Student: The target is an ABM domain-containing protein from Pseudomonadota: MSDALEKRLLTLVEPTRLEQGAMQYHVHRDRYNLNLFVFYEVWRSKEDLENHLKQPYIQSFLKDRLSYIEGDMEITWLSMASSHPS

The starting minibinder is: SEFEEQKNKIREREGGGPLPSKKFQRLFQRLVYLTTMVKDTKDEKEREKYKKELRKVMEKLEKEVAKRSPKERKNYERIMKYIFELAEEALQ

Predicted structure:
Amino acid sequence: MSDALEKRLLTLVEPTRLEQGAMQYHVHRDRYNLNLFVFYEVWRSKEDLENHLKQPYIQSFLKDRLSYIEGDMEITWLSMASSHPS
Amino acid sequence: SEFEEQKNKIREREGGGPLPSKKFQRLFQRLVYLTTMVKDTKDEKEREKYKKELRKVMEKLEKEVAKRSPKERKNYERIMKYIFELAEEALQ
């Protein structure tokens, strides 16, 4: 099931990266708990992320994930303390 | 814009290559949308309409990829890989 989840999550990556407001979008699989996935995302604005979550393809994934995932999806808002390398 | 320039720089550093052509981006966004509609539409007549459109968009995308240089083609194929697989599953 986790390999099927990984494949499903990978379908989100390139469509998200092509959204105008998405600067970075990465999916990570935990090295020790192979059932845990962590997203790293940088968005132009909070509004762009909220609009992303309303996209039909994201909503479709959110429905599908109920058959893959037990537990809550957590979102943490962060300020980038270091700068991007030039 | 500055945001788009920064996004392109990050994409290059991550090995993703430059952004694909605007035509490809529009077709790819249609691919994503149509794949979603085929999966989620309950009415069979509407779903068949989406399936027909999905097949046409997949053909147009394959033609757009075939026009690219060998180097660019690998980048475009990587972008399409997982969505194309999802679309093929949706068409079955």
């Amino acid at each position: 099931m986790s390999d099927a989840l990984e494949k499903r999550l990978l379908t989100l990556v390139e469509p998200t990266r092509l959204e105008q407001g998405a600067m970075q979008y990465h999916v990570h699989r935990d090295r020790y708990n192979l059932n845990l996935f962590v997203f790293y995302e940088v968005w132009r604005s909070k509004e762009d992320l909220e609009n992303h979550l309303k996209q039909p393809y994201i909503q479709s994934f959110l429905k599908d994930r109920l058959s893959y995932i037990e537990g809550d999806m957590e979102i943490t808002w962060l300020s980038m303390a270091s700068s991007h390398p030039s | 814009s500055e945001f788009e320039e920064q996004k392109n720089k990050i994409r290059e550093r991550e090995g993703g290559g430059p952004l694909p052509s605007k035509k490809f981006q529009r077709l790819f966004q249609r691919l994503v949308y149509l794949t979603t509609m085929v999966k989620d539409t309950k009415d069979e007549k509407e779903r068949e309409k989406y399936k027909k459109e999905l097949r046409k968009v997949m053909e147009k995308l394959e033609k757009e990829v075939a026009k690219r240089s060998p180097k660019e083609r690998k980048n475009y194929e990587r972008i399409m890989k997982y969505i194309f697989e999802l679309a093929e599953e949706a068409l079955q």

Where do they meet?

Tutor: Binder helix 1 lies against the target's loop and strand from Glu19 to His26. Helices 2 and 4 cover a helical surface including target Thr11, Glu14, Pro15, Leu18 and Tyr57. However plausible, these structures and binding effects are computed, not measured. Each design mutates the best so far, the incumbent.

Student: How is binding affected by arginine 13 to alanine, glycine 16 to leucine and lysine 39 to arginine? Arg13 touches target Pro85, Gly16 has no steady partner, and Lys39 pairs with target Asp64.

Tutor: Positively, in the prediction, so all three carry forward. Ala13 gives up its contact, Leu16 rests on target Arg17, and Arg39 keeps the salt bridge, still near target Arg8. Leucine's added packing may help, but its share isn't isolated.

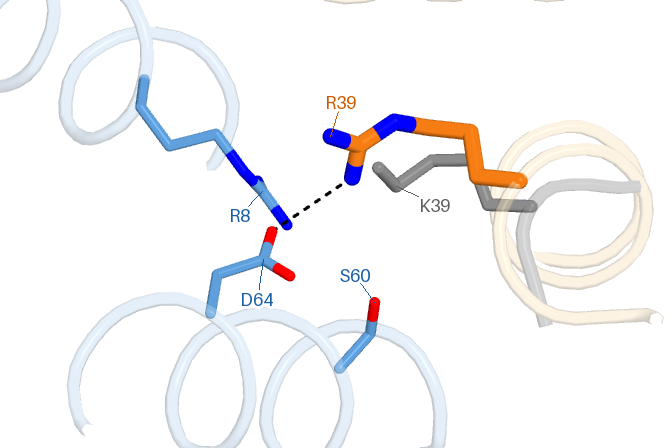
Lysine 39 to arginine, with the old side chain gray, the new orange, and target Arg8, Ser60 and Asp64 blue. Dashes in these pictures mark polar contacts in a single prediction; the text goes by what most predictions agree on, which may be fewer bonds.

Student: Are glutamate 14 to glutamine, leucine 19 to serine and proline 20 to alanine likely to make the binder stickier? Binder Glu14 hydrogen-bonds to target Gln24 and His26; in the loop, Pro20 meets target Leu18 and Leu19 grazes it.

Tutor: No, likely far less sticky. Gln14 only brushes target Arg17, both loop positions disengage, and binder Ile10 leaves target Met23 and Gln24. Losing proline's rigidity may loosen this region.

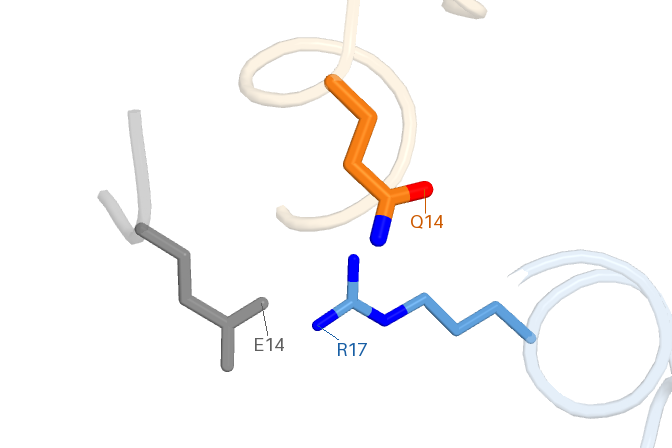
Glutamate 14 to glutamine near target Arg17, with the old binder overlaid on the new pose.

Student: True or false: lysine 7 to glutamine, isoleucine 79 to asparagine and glutamate 85 to glutamine would favor binding. Binder Lys7 hydrogen-bonds to the target backbone at Arg17, Glu19 and Ala22, Ile79 meets target Glu14, and Glu85 grazes target Lys7.

Tutor: False; predicted binding is far worse. No reliable pose emerges, so blaming lost hydrogen bonds or packing is conjecture.

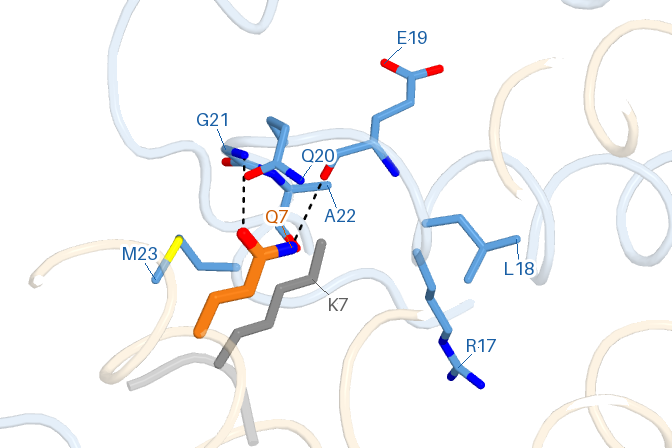
Lysine 7 to glutamine, with target Arg17 through Met23.

Student: Do phenylalanine 3 to leucine, lysine 7 to valine and glutamate 14 to serine improve binding? Phe3 leans on target Arg44, while the other two supply helix 1's hydrogen bonds.

Tutor: No, predicted binding stays about the same. Leu3 contacts target Gln20, Met23 and Arg44, Val7 also meets Met23, and Ser14 skims Gln24 and His26. New packing may offset the lost bonds.

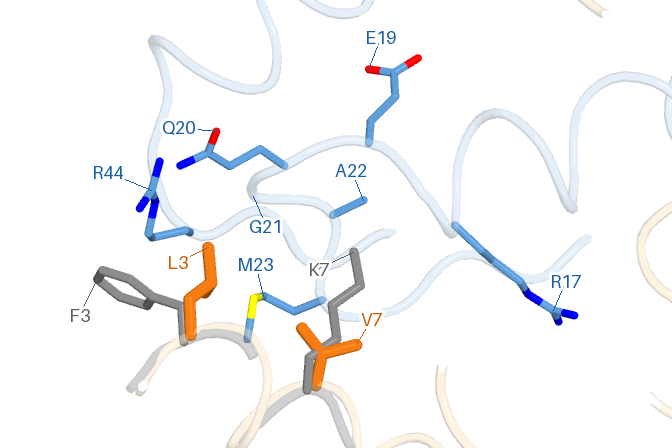
Lysine 7 to valine and phenylalanine 3 to leucine, near target Gln20, Met23 and Arg44.

Student: How is binding affected by glutamine 6 to histidine, valine 32 to proline and arginine 39 to leucine? Gln6 touches target Met23, Val32 sits against Pro15 and Tyr57, and Arg39 pairs with Asp64.

Tutor: Very negatively, as modelled. His6 and Pro32 keep their partners, but the salt bridge goes and binder Thr36 leaves target Pro56. Proline, lacking a backbone amide hydrogen, may distort helix 2; the lost charge could also matter.

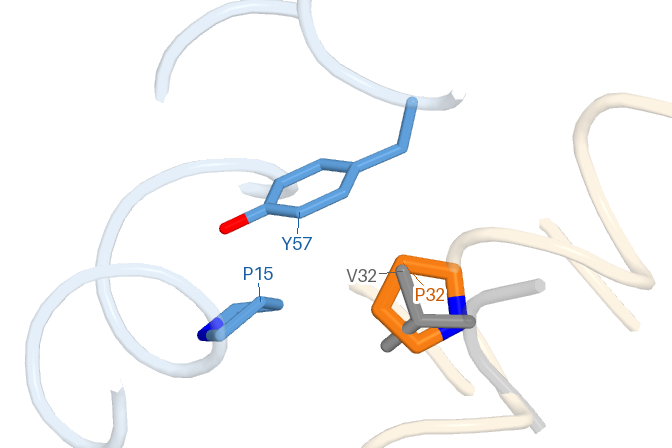
Valine 32 to proline, beside target Pro15 and Tyr57.

Student: Is the binder likely stickier with glutamate 14 to leucine, tyrosine 82 to methionine and glutamate 85 to glutamine? Its Glu14 bonds to target Gln24 and His26, Tyr82 covers target Leu10 and Thr11, and Glu85 grazes target Lys7.

Tutor: No, likely unchanged. Leu14 hardly reaches its partners, Met82 covers the same pair, and Gln85 has no lasting contact. Methionine's nonpolar chain seems an adequate substitute for the ring here.

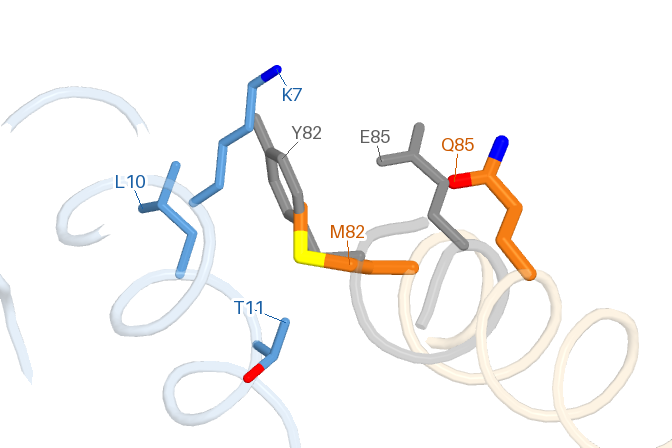
Tyrosine 82 to methionine and glutamate 85 to glutamine, with target Lys7, Leu10 and Thr11.

Student: True or false: phenylalanine 3 to lysine, replacing the ring against target Arg44, would favor binding.

Tutor: False; predicted binding is essentially unaffected. Lys3 puts a positive charge near Arg44, while binder Lys7 gains contact with target Met23. The ring appears dispensable, and any repulsion small or compensated.

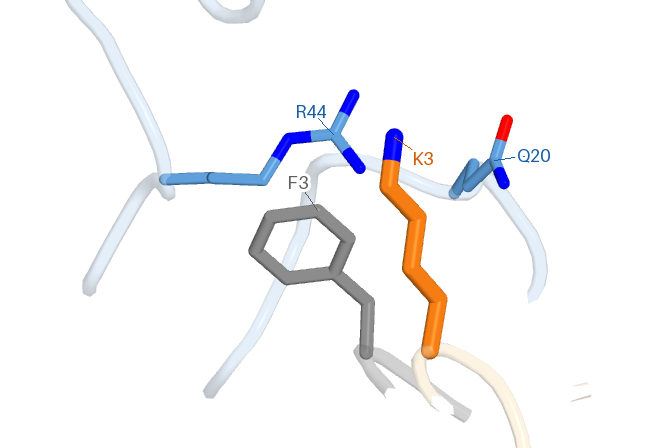
Phenylalanine 3 to lysine, near target Gln20 and Arg44.

Student: Does threonine 36 to phenylalanine improve binding? Thr36, in helix 2, nestles against target Pro56 and Tyr57.

Tutor: No, it is predicted to bind far worse. Phe36 leaves Pro56 and contacts target Arg8, Tyr57 and Ser60. Contacts also appear elsewhere, so contacts alone don't explain the drop; perhaps the ring is too bulky to sit comfortably.

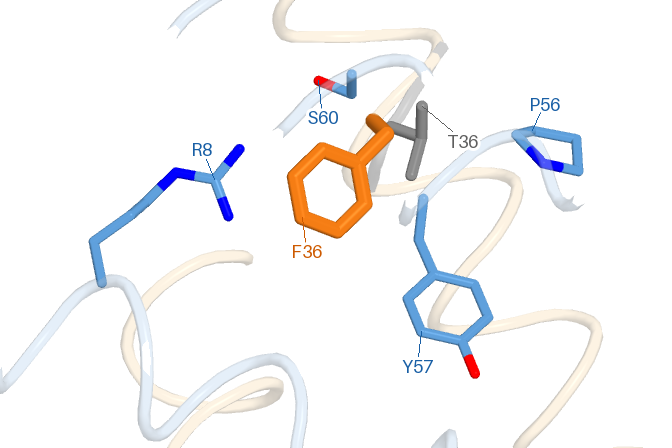
Threonine 36 to phenylalanine, among target Arg8, Pro56, Tyr57 and Ser60.

Student: How is binding affected by lysine 7 to tyrosine, replacing the side chain that bonds to the target loop's backbone?

Tutor: Negatively, by prediction. Tyr7 keeps only the bond to target Arg17, and binder Phe3, Gln6 and Ile10 each lose packing. Lysine's flexible, charged tip probably suits clustered backbone carbonyls better than a hydroxyl on a rigid ring.

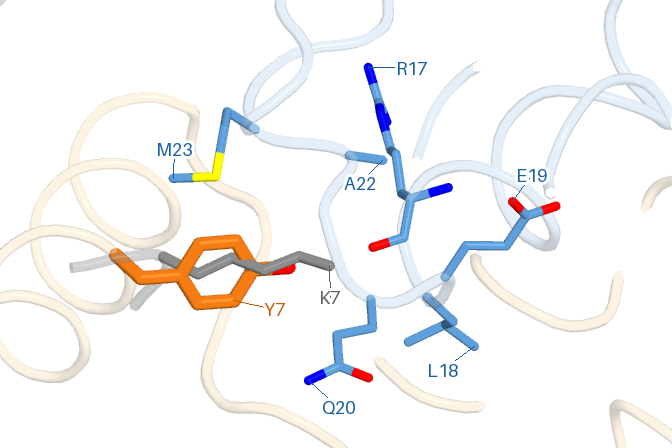
Lysine 7 to tyrosine, near target Arg17, Glu19 and Ala22.

Student: Are phenylalanine 3 to glutamate, glycine 17 to tyrosine and isoleucine 79 to threonine likely to add stickiness? Phe3 touches target Arg44, Gly17 has no steady partner, and Ile79 meets target Glu14.

Tutor: No, likely unchanged. Glu3 hydrogen-bonds to target Gln20 and pairs with Arg44, Tyr17 stays unengaged, and Thr79 keeps its contact. However, binder Arg78 loses its salt bridge to target Glu14, so gains and losses may cancel.

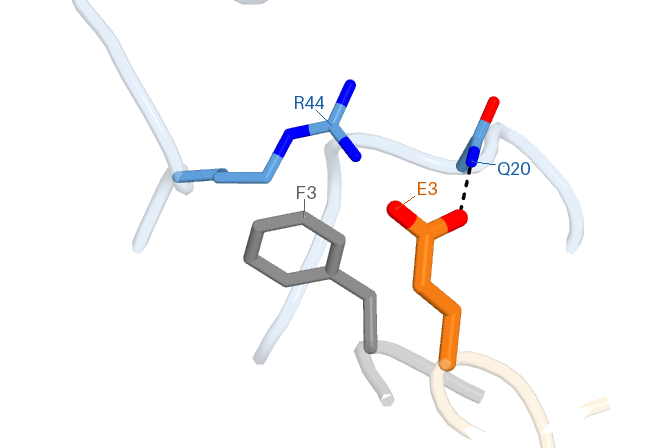
Phenylalanine 3 to glutamate, with target Gln20 and Arg44.

Student: True or false: isoleucine 10 to arginine, proline 20 to glutamate and phenylalanine 28 to glutamate would favor binding. Ile10 covers target Met23 and Gln24, Pro20 meets Leu18, and Phe28 spans target Glu14, Pro15 and Leu18.

Tutor: False; they are expected to disfavor it greatly. The binder cannot be placed with confidence. Putting charges on largely nonpolar patches is a plausible cause, since burial strips away their water.

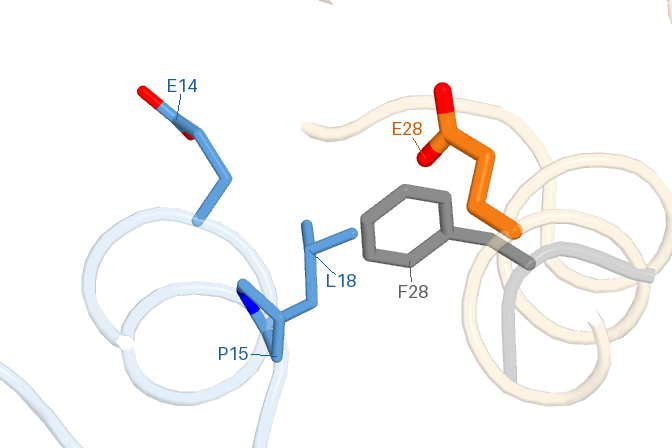
Phenylalanine 28 to glutamate, overlaid on the earlier design's pose, with target Glu14, Pro15 and Leu18.

Student: Does lysine 7 to leucine, again replacing the target backbone's hydrogen-bond partner, improve binding?

Tutor: No, modelled binding is worse. Leu7 rests on target Met23, but its side chain cannot donate hydrogen bonds. Packing apparently doesn't repay that loss; the earlier valine may have been helped by its accompanying mutations.

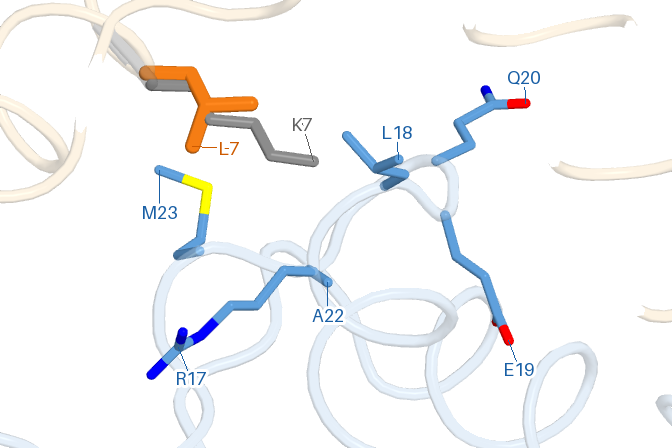
Lysine 7 to leucine, near target Arg17, Glu19, Ala22 and Met23.

Student: How is binding affected by glutamate 14 to leucine alone, given that glutamate's bonds to target Gln24 and His26?

Tutor: It isn't, really, in the prediction. Leu14 only skims them, while binder Phe3 and Ile83 gain packing. Those bonds seem expendable, perhaps because water satisfies the same groups. That casts suspicion on the loop mutations that accompanied Gln14, without proving them responsible.

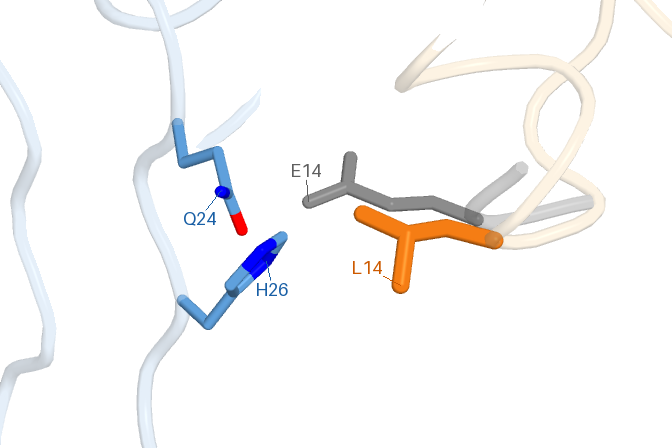
Glutamate 14 to leucine, beside target Gln24 and His26.

Student: Is phenylalanine 3 to glutamate alone, replacing the ring on target Arg44, likely to make the binder stickier?

Tutor: Yes, likely stickier, and this becomes the incumbent. Glu3 forms a salt bridge with Arg44, hydrogen-bonds to target Gly21's backbone, and lies against Gln20 and Met23. Binder Lys7 and Ile83 gain packing too. Complementary charge probably helps, since lysine here brings no gain. The earlier Tyr17 and Thr79 together apparently mask the benefit.

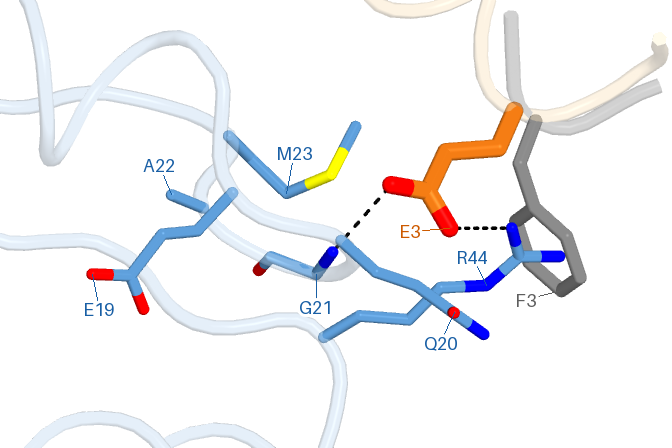
Phenylalanine 3 to glutamate, with target Glu19 through Met23 and Arg44.

Student: True or false: relative to this incumbent, phenylalanine 28 to tryptophan would favor binding. Phe28 lies across target Glu14, Pro15 and Leu18.

Tutor: False; it is predicted to disfavor binding. Trp28 keeps those partners, but binder Ile83 leaves target Thr11 and Pro15, and Glu3's hydrogen bond moves from target Gly21 to Gln20. The larger ring may nudge neighboring helices out of place.

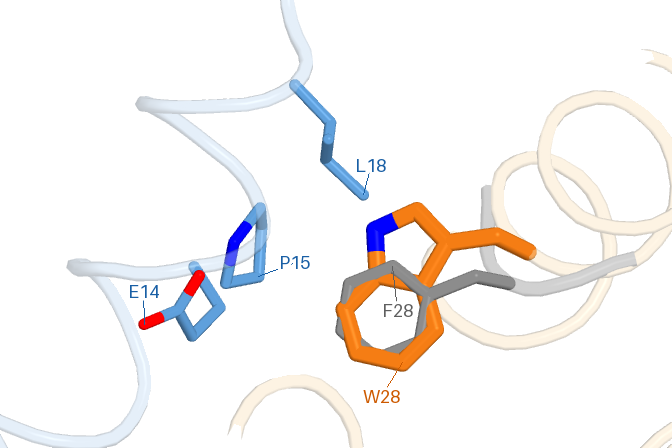
Phenylalanine 28 to tryptophan, against target Glu14, Pro15 and Leu18.

Student: Does aspartate 40 to glutamine improve binding? Asp40, in helix 2, hydrogen-bonds to target Ser60.

Tutor: No, computed binding is worse. Gln40 merely brushes Ser60, and binder Gln6 and Lys7 lose contact with target Met23. The short, charged aspartate probably meets that hydroxyl better.

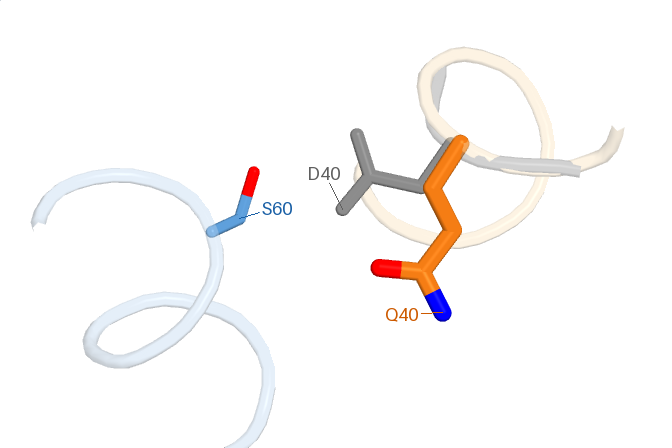
Aspartate 40 to glutamine, beside target Ser60.

Student: How is binding affected by glutamate 3 to glutamine, glutamine 29 to leucine and glutamate 85 to histidine? Glu3 holds target Arg44 and Gly21, Gln29 grazes target Leu18, and Glu85 skims target Lys7.

Tutor: Very negatively, as predicted. Gln3 scarcely reaches target Gln20 and Arg44, while Leu29 and His85 have no steady partners. Helix 2 also loses some packing against target Pro56 and Tyr57. The missing salt bridge is a likely contributor, though not isolated here.

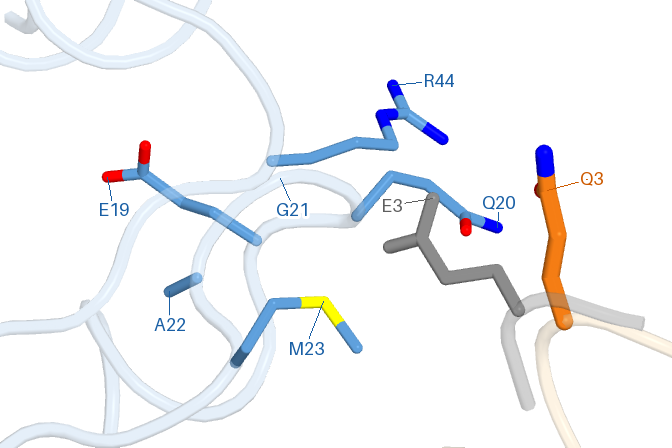
Glutamate 3 to glutamine, with target Glu19 through Met23 and Arg44.

Student: Which design is best overall?

Tutor: The one carrying Glu3, Ala13, Leu16 and Arg39. It has a confidently modelled interface and is predicted to bind far better than the start: SEEEEQKNKIREAEGLGPLPSKKFQRLFQRLVYLTTMVRDTKDEKEREKYKKELRKVMEKLEKEVAKRSPKERKNYERIMKYIFELAEEALQ

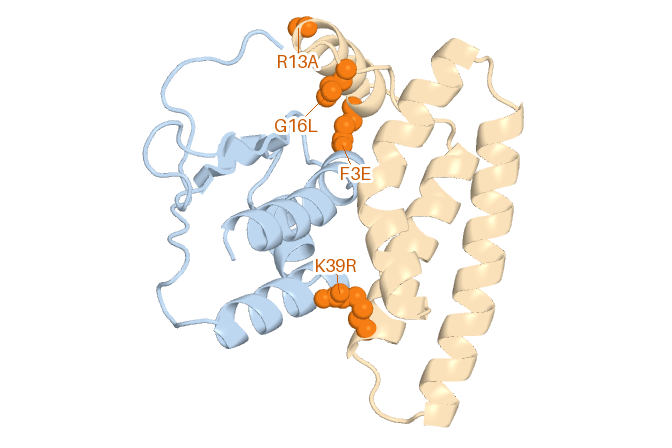
The final complex, with the target pale blue, the binder pale orange, and side chains that differ from the start as orange spheres.

Student: So what does this target want from a binder?

Tutor: On helix 1, the predictions favor a negative charge at position 3 facing target Arg44, and lysine at 7 for the target loop's backbone; position 14 can do without its hydrogen bonds. On helix 2, they favor phenylalanine over tryptophan at 28, a small side chain like threonine at 36, and aspartate at 40 for target Ser60.

With less certainty, because those mutations come in groups, they favor nonpolar packing from binder Ile10, Leu16, Pro20, Val32 and Ile79, plus a positive charge at 39 for target Asp64. They argue against extra bulk at 28 and 36, proline within helix 2, and charges on the nonpolar patches.